# Nanobody variants against translation initiation factor 1A

A phenylalanine closed the chain of the target, translation initiation factor 1A, placing an aromatic ring at the end of a short loop. This tail, together with nearby strands and helices, formed the site for a ranked series of nanobody variants.

Target sequence: MEEKNFEEWQEQQDQQEEYIRTPLPRRDKGELFAIVDQLMGGSRIKVICEDGKVRLARIPGRIKRRQRIRAGDLVIVKPWDVQDEKADIIFRYTHIQATNLSRRNLLPKELDVF

Starting nanobody: EVQLVESGGGLVQPGGSLTLSCAASGFPFRFSRMAWYRQAPGKKRELVAYITDDGTTNYMDSVKGRFTISRDNAKNSVYLQMNSLRAEDTAVYYCAKVRRHPPGSPIDDVNYWGQGTLVTVSS

The predicted pose of the binder on its target:
């Protein structure tokens, strides 16, 4: 009962978050779409970015604690100014959010695996 | 830039075999659902087979047991092995990158099309 109720509660919070927030990359801030390629451990992931570059991205704790990032997920990243081969994860899309962006033709075709 | 380059089309006799290949680049191939479509003269383009990122396959009824779709993620390639070919298999065959959850229309389901390769099955 307790674990099942917790999973149901968490699912409701994820669905509500999906409904309320579907951000796009802030291009004026250098943000990009990316696909998660490989989890590297230690809050680091390899991502394939819409500009064609592969980067090593850092997962902030607020995302890691609340959401499970998996290979194939759509994310927003911000490349570092000095070390362009590195980035920070800004936002992780749910499957439903990524599918909706795909249907609305808001994803770069290169990354549209949804 | 996304590229899908088909090869392996040609003229073949009924009962013969042919292997189509599609080399892909410019997108995360290993996470992509890939498909072969075909279009015979005067007909609508139709799905022949698809293969998901995890290797699950599906075939149109008329090609089941004769055609096999496969992929090689190390080579970013998808293949269509066509056996026991019939005259009705004559068509231009297209490699396609498709959406993971396609809405069900061939035109709406496909992100990118290849240029096509002609398969002619004739005596």
């Amino acid at each position: 009962m307790e674990e099942k109720n917790f999973e149901e509660w968490q699912e409701q919070q994820d669905q509500q978050e999906e409904y309320i927030r579907t951000p796009l990359p802030r291009r004026d801030k250098g943000e990009l779409f990316a696909i998660v390629d490989q989890l590297m451990g230690g809050s680091r992931i390899k991502v394939i970015c819409e500009d064609g570059k592969v980067r090593l991205a850092r997962i902030p704790g607020r995302i890691k604690r609340r959401q499970r990032i998996r290979a194939g997920d759509l994310v927003i990243v911000k490349p570092w100014d000095v070390q362009d081969e590195k980035a920070d994860i800004i936002f992780r899309y749910t499957h439903i959010q990524a599918t909706n962006l795909s249907r609305r033709n808001l994803l770069p075709k290169e990354l549209d695996v949804f | 830039e996304v590229q899908l380059v088909e090869s392996g089309g040609g003229l073949v006799q009924p009962g013969g075999s042919l292997t189509l290949s599609c080399a892909a680049s410019g997108f995360p191939f290993r996470f992509s659902r890939m498909a072969w479509y075909r279009q015979a003269p005067g007909k609508k383009r139709e799905l022949v087979a698809y293969i998901t990122d995890d290797g699950t396959t599906n075939y149109m009824d008329s090609v089941k047991g004769r055609f096999t779709i496969s992929r090689d993620n190390a080579k970013n390639s998808v293949y269509l092995q066509m056996n026991s070919l019939r005259a009705e298999d004559t068509a231009v065959y297209y490699c396609a990158k498709v959406r993971r959850h396609p809405p069900g229309s061939p035109i709406d389901d496909v992100n990118y099309w290849g240029q096509g390769t002609l398969v002619t099955v004739s005596s």

All structures and changes in binding described here were predicted, and none was measured. Each variant was built on the incumbent, the best design up to that point, and compared with it.

In the starting model, the binder's CDR1 loop lay across the target's strands around I35 and D37. CDR3 engaged the helix bearing target S102 and the tail from D112 to F114.

## F31→S

The ring of binder F31, in CDR1, rested against target I35, D37, A71, G72 and V113. Its replacement by serine was predicted to be harmless, and the starting design remained the incumbent. Serine retained only the packing on V113, so the contacts did not explain this tolerance.

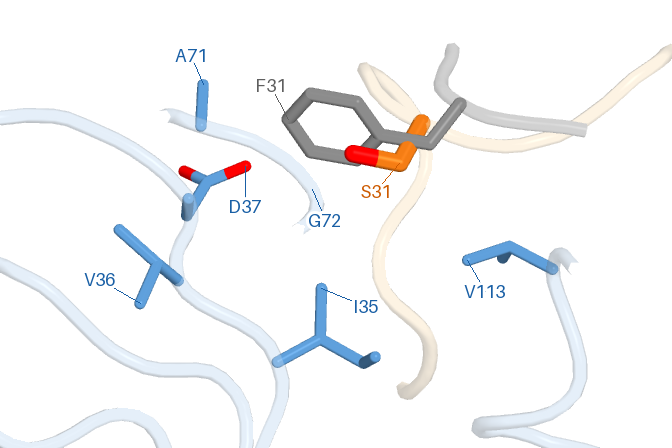
F31→S, with the old side chain in gray, the new one in orange, and target residues including I35, D37 and V113 in blue. Throughout, dashed lines are the polar contacts of just the one model drawn; the text goes by what most predictions agree on, which may be fewer bonds.

## H101→I and N111→Q

In CDR3, H101 grazed target R103 and F114, while N111 lightly touched target K109 and D112. The modelled interface improved, and both edits were carried forward. I101 made little contact, but Q111 hydrogen-bonded to the backbone and side chain of target D112. Glutamine's extra methylene may have brought its amide within reach, although neither edit was tested alone.

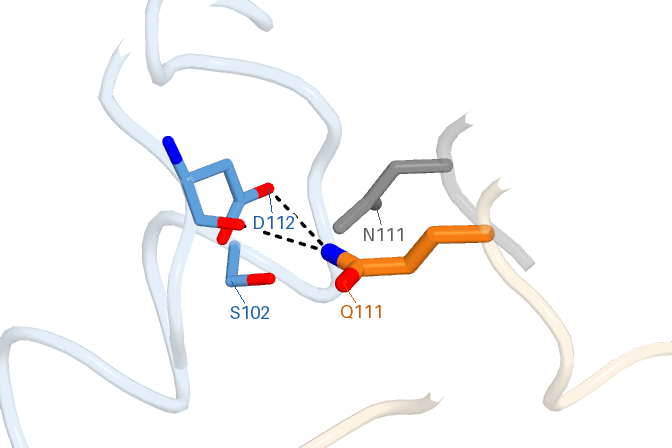
N111→Q beside target S102 and D112.

## R99→A and R100→T

Binder R99 hydrogen-bonded to target S102, and its neighbor R100 lay against target V113 and F114. Replacing both was strongly disfavored by the calculation, which could not place the variant reliably. The short side chains probably could not span the distance to helix and tail, though the cost of each edit was unresolved.

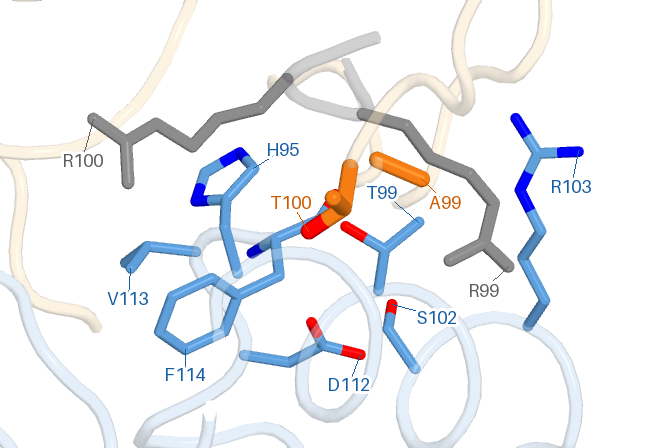
R99→A and R100→T superimposed on the incumbent's pose, near target S102, V113 and F114.

## G26→R and F31→V

Binder G26 skirted target E110, while F31 covered the patch around target I35. Predicted binding was much weaker with the two edits. V31 packed only on target A71 and G72, R26 gained nothing, and binder R30 lost its hydrogen bond to the target D37 backbone. Since serine had been tolerated at 31, ring loss alone seemed an insufficient explanation. Valine's branching or the loss of a flexible glycine may have contributed.

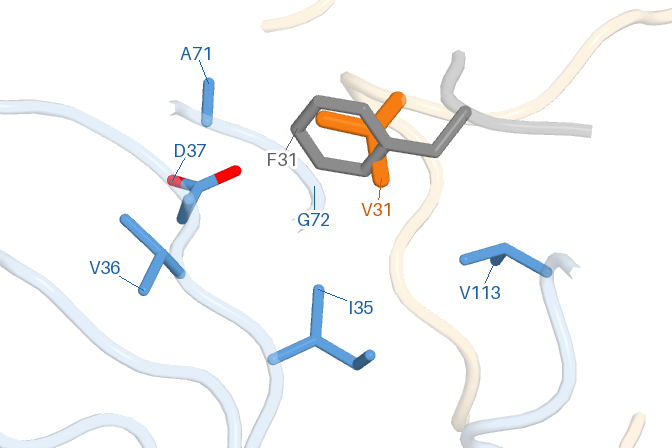
F31→V among target I35, D37, A71, G72 and V113.

## P28→S

P28 of CDR1 sat against three hydrophobic target residues, I48, L111 and V113. This single edit was predicted to destabilize the complex severely. Serine exchanged that packing for hydrogen bonds to the backbone of target E110. Such bonds must compete with water, and they were probably poor compensation for uncovering a nonpolar surface.

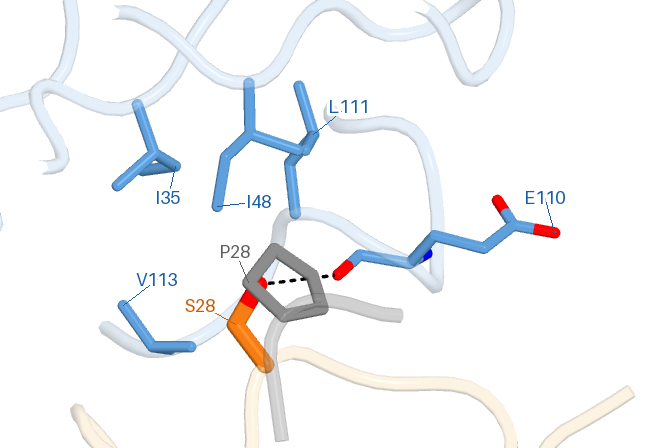
P28→S near target I48, E110, L111 and V113.

## G26→Y and F31→W

Large aromatic residues replaced binder G26, at the edge of target E110, and F31, on the patch around target I35. The modelled interface deteriorated. Y26 found no stable partner, and W31 kept most of the old packing but lost target D37, whose salt bridge to binder R30 also disappeared. The larger ring may have disturbed that charge pair, although the edit at 26 could also have been responsible.

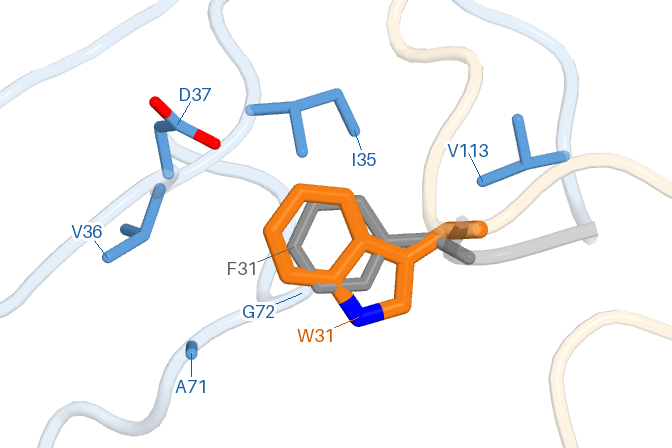
F31→W with target I35, D37, A71, G72 and V113.

## P28→I

Binder P28, still packed against target I48, L111 and V113, was next changed to isoleucine. Predicted binding was stronger, and the variant became the incumbent. I28 kept I48 and L111 and reached target I35 in place of V113. Together with the serine result, this suggested that the position rewarded a nonpolar side chain large enough to cover the hydrophobic cluster.

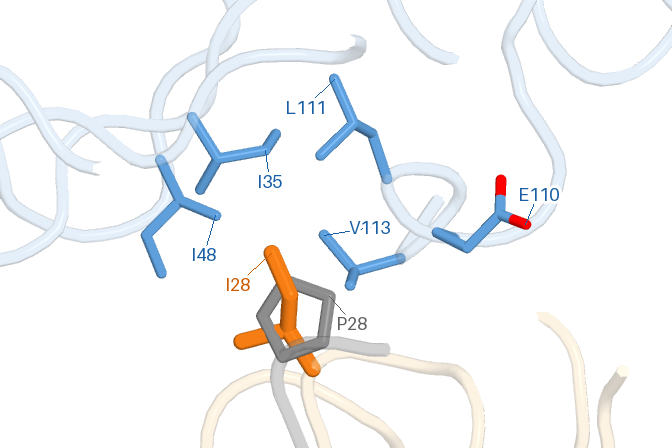
P28→I beside target I35, I48, L111 and V113.

## G26→R and S32→W

Two CDR1 residues with marginal contacts were enlarged, G26 near target E110 and S32 near target V113. The pair was predicted to be very harmful. W32 packed on V113, and target R103 gained a salt bridge to binder D109 but also lay close to the like charge of binder R99. Repulsion or strain in CDR1 may have outweighed the added contacts.

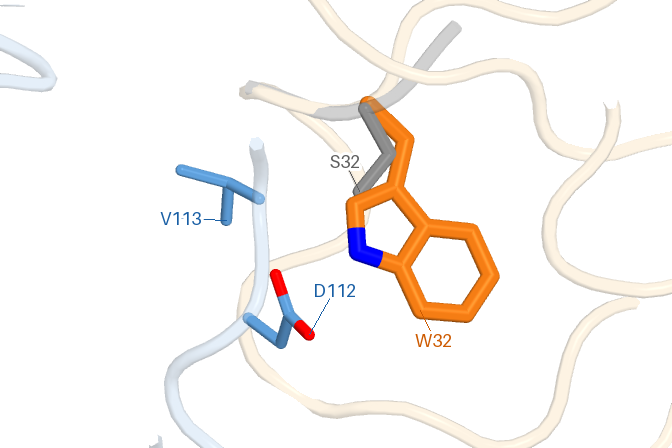
S32→W next to target D112 and V113.

## R30→Q and R99→M

Binder R30 held target D37 through a salt bridge and a hydrogen bond to its backbone, while R99 bonded to target S102. The calculation heavily disfavored neutralizing both arginines and yielded no dependable binding geometry. Glutamine cannot form a salt bridge, which offered a plausible cause, but its effect could not be separated from methionine's.

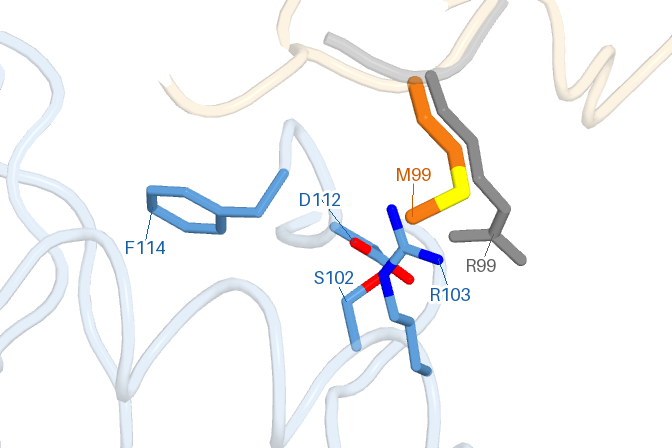
R99→M near target S102, R103, D112 and F114.

## I101→H and Q111→N

In the incumbent, the backbone of I101 hydrogen-bonded to target R103, and Q111 now only brushed target S102 and D112. Restoring the starting residues left predicted binding essentially unchanged, so I101 and Q111 stayed. H101 kept the backbone bond, while N111 had no persistent contact. The earlier advantage of this pair apparently depended on context, having faded once I28 was present.

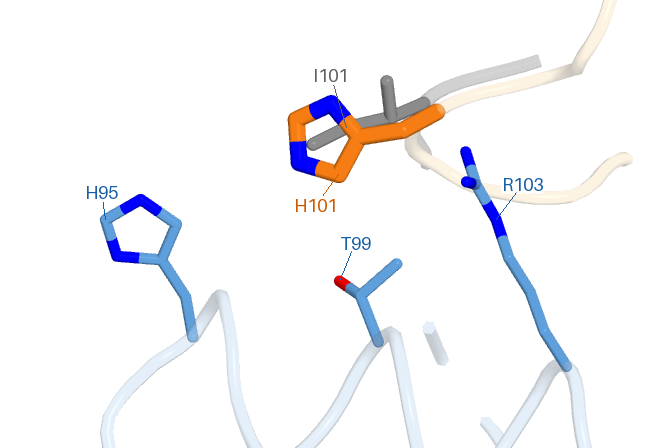
I101→H alongside target H95, T99 and R103.

## F31→V and R100→Y

This variant altered both loops, at F31 on the patch around target I35 and at R100, which packed on target F114 and paired with its backbone. The edits were predicted to destabilize the complex greatly, and no trustworthy pose emerged. Disturbing two well-packed positions together may have left too little to anchor the nanobody.

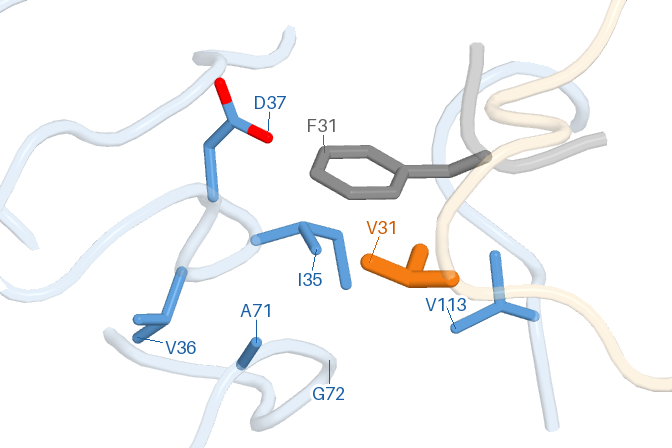
F31→V shown with target I35, D37, A71, G72 and V113.

## F27→T and F31→N

Polar residues replaced two CDR1 phenylalanines: F27, which skimmed target K109 and E110, and F31, which covered target I35 and its surroundings. Predicted binding was far weaker, and the variant's placement was uncertain. Given the tolerance for serine at 31, F27 may have helped to shape the loop, although a penalty specific to asparagine remained possible.

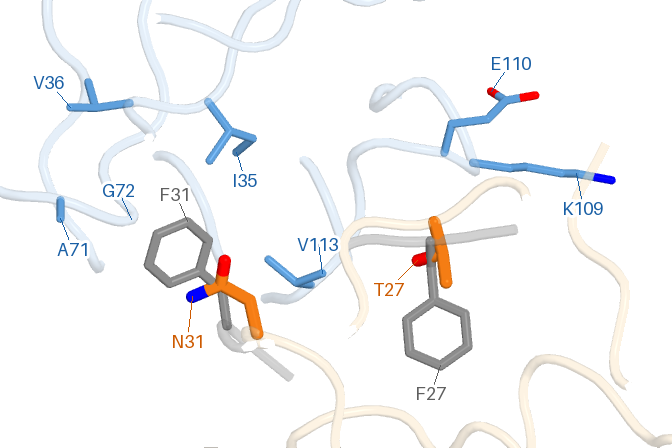
F27→T and F31→N near target I35, A71, K109, E110 and V113.

## R99→H and I101→Y

Binder R99 bonded to target S102, and I101 reached target R103 through its own backbone. The calculation favored the double edit, and both residues entered the incumbent. H99 packed against target R103 and F114, while Y101 kept the backbone bond and added packing on target H95. Hydrogen bonds also formed from binder R100 to the target G72 backbone and from Q111 to target S102. The rings may have fitted this surface better while reducing positive charge near R103, but the credit belonged to the pair.

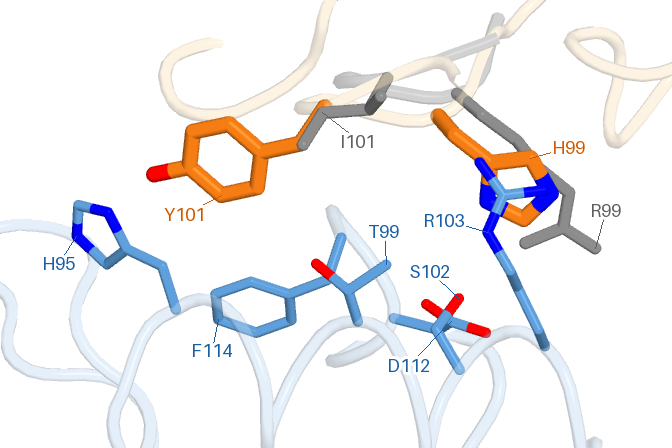
R99→H and I101→Y with target H95, S102, R103 and F114.

## G26→Y and H99→W

Binder G26 lay at the fringe of target K109 and E110, and H99 rested on target R103 and F114. With both enlarged, the modelled interface deteriorated sharply. Y26 remained peripheral, W99 kept only F114, and binder R100 lost its bond to target G72 and its packing on V113. Tryptophan may have crowded CDR3, though losing the glycine could also have mattered.

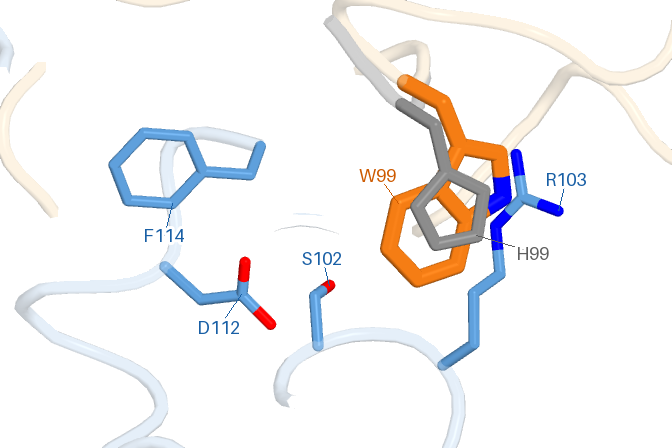
H99→W beside target S102, R103, D112 and F114.

## S32→I and H99→G

Here binder S32, in slight contact with target V113, was enlarged, and H99 lost the ring that met target R103 and F114. The combination was predicted to be highly harmful. I32 packed on V113, but G99 scarcely reached the target, and CDR1 lost contacts with target E110. Glycine probably left a gap and loosened CDR3, while bulk at 32 may have shifted CDR1.

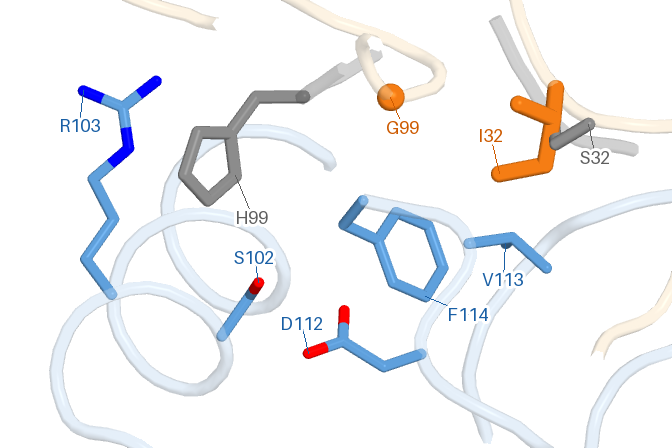
S32→I and H99→G near target R103, V113 and F114.

## F31→K and P103→Y

Binder F31 occupied the largely nonpolar patch beside target D37, and P103 of CDR3 leaned on target R103. The variant was strongly disfavored by the calculation. K31 formed a salt bridge with D37 but gave up target I35, A71 and G72, while Y103 still packed on R103. The cost of partly burying a charge, or of losing proline's rigidity, may have exceeded the gain.

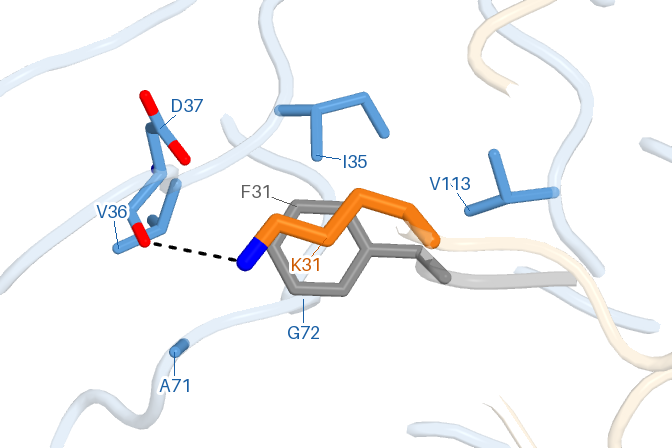
F31→K among target I35, D37, A71, G72 and V113.

## What the target asked of a binder

The best design carried P28→I, R99→H, H101→Y and N111→Q relative to the start. Its predicted binding was much stronger, and its interface was modelled with confidence.

Final nanobody: EVQLVESGGGLVQPGGSLTLSCAASGFIFRFSRMAWYRQAPGKKRELVAYITDDGTTNYMDSVKGRFTISRDNAKNSVYLQMNSLRAEDTAVYYCAKVHRYPPGSPIDDVQYWGQGTLVTVSS

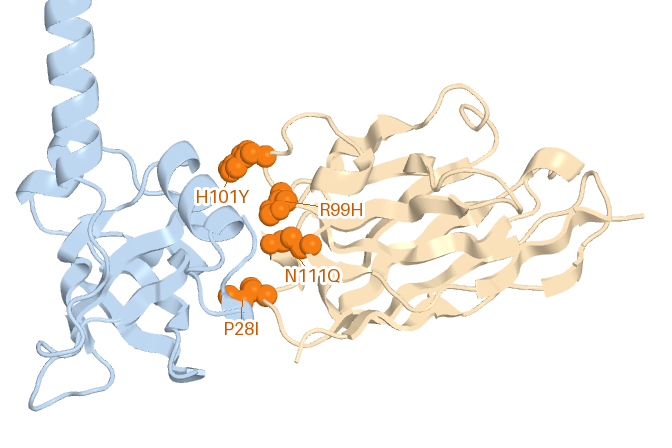
The whole complex, with the target in pale blue, the binder in pale orange and the side chains that differ from the start as orange spheres.

In CDR1, the predictions favored a hydrophobic residue at 28, with isoleucine against target I35 and I48, the only gain traced to a single edit. The best design also kept R30 paired with target D37 and F31 on the adjoining patch, although serine was tolerated at 31 in the starting design.

In CDR3, they favored histidine at 99 together with tyrosine at 101, covering target R103, F114 and H95. Between them, R100 held the target's tail and the G72 backbone. Binder K97 and Q111 supplied hydrogen bonds to target D112, though the case for glutamine was less firm.

The clearest edit to avoid was a small polar residue at 28. The calculation also disfavored every variant that replaced binder G26, F27, R30, R100 or P103, enlarged S32, or put alanine, glycine, methionine or tryptophan at 99, although all of this evidence came from paired edits. New hydrogen bonds or salt bridges did not ensure stronger predicted binding, particularly where nonpolar packing was lost.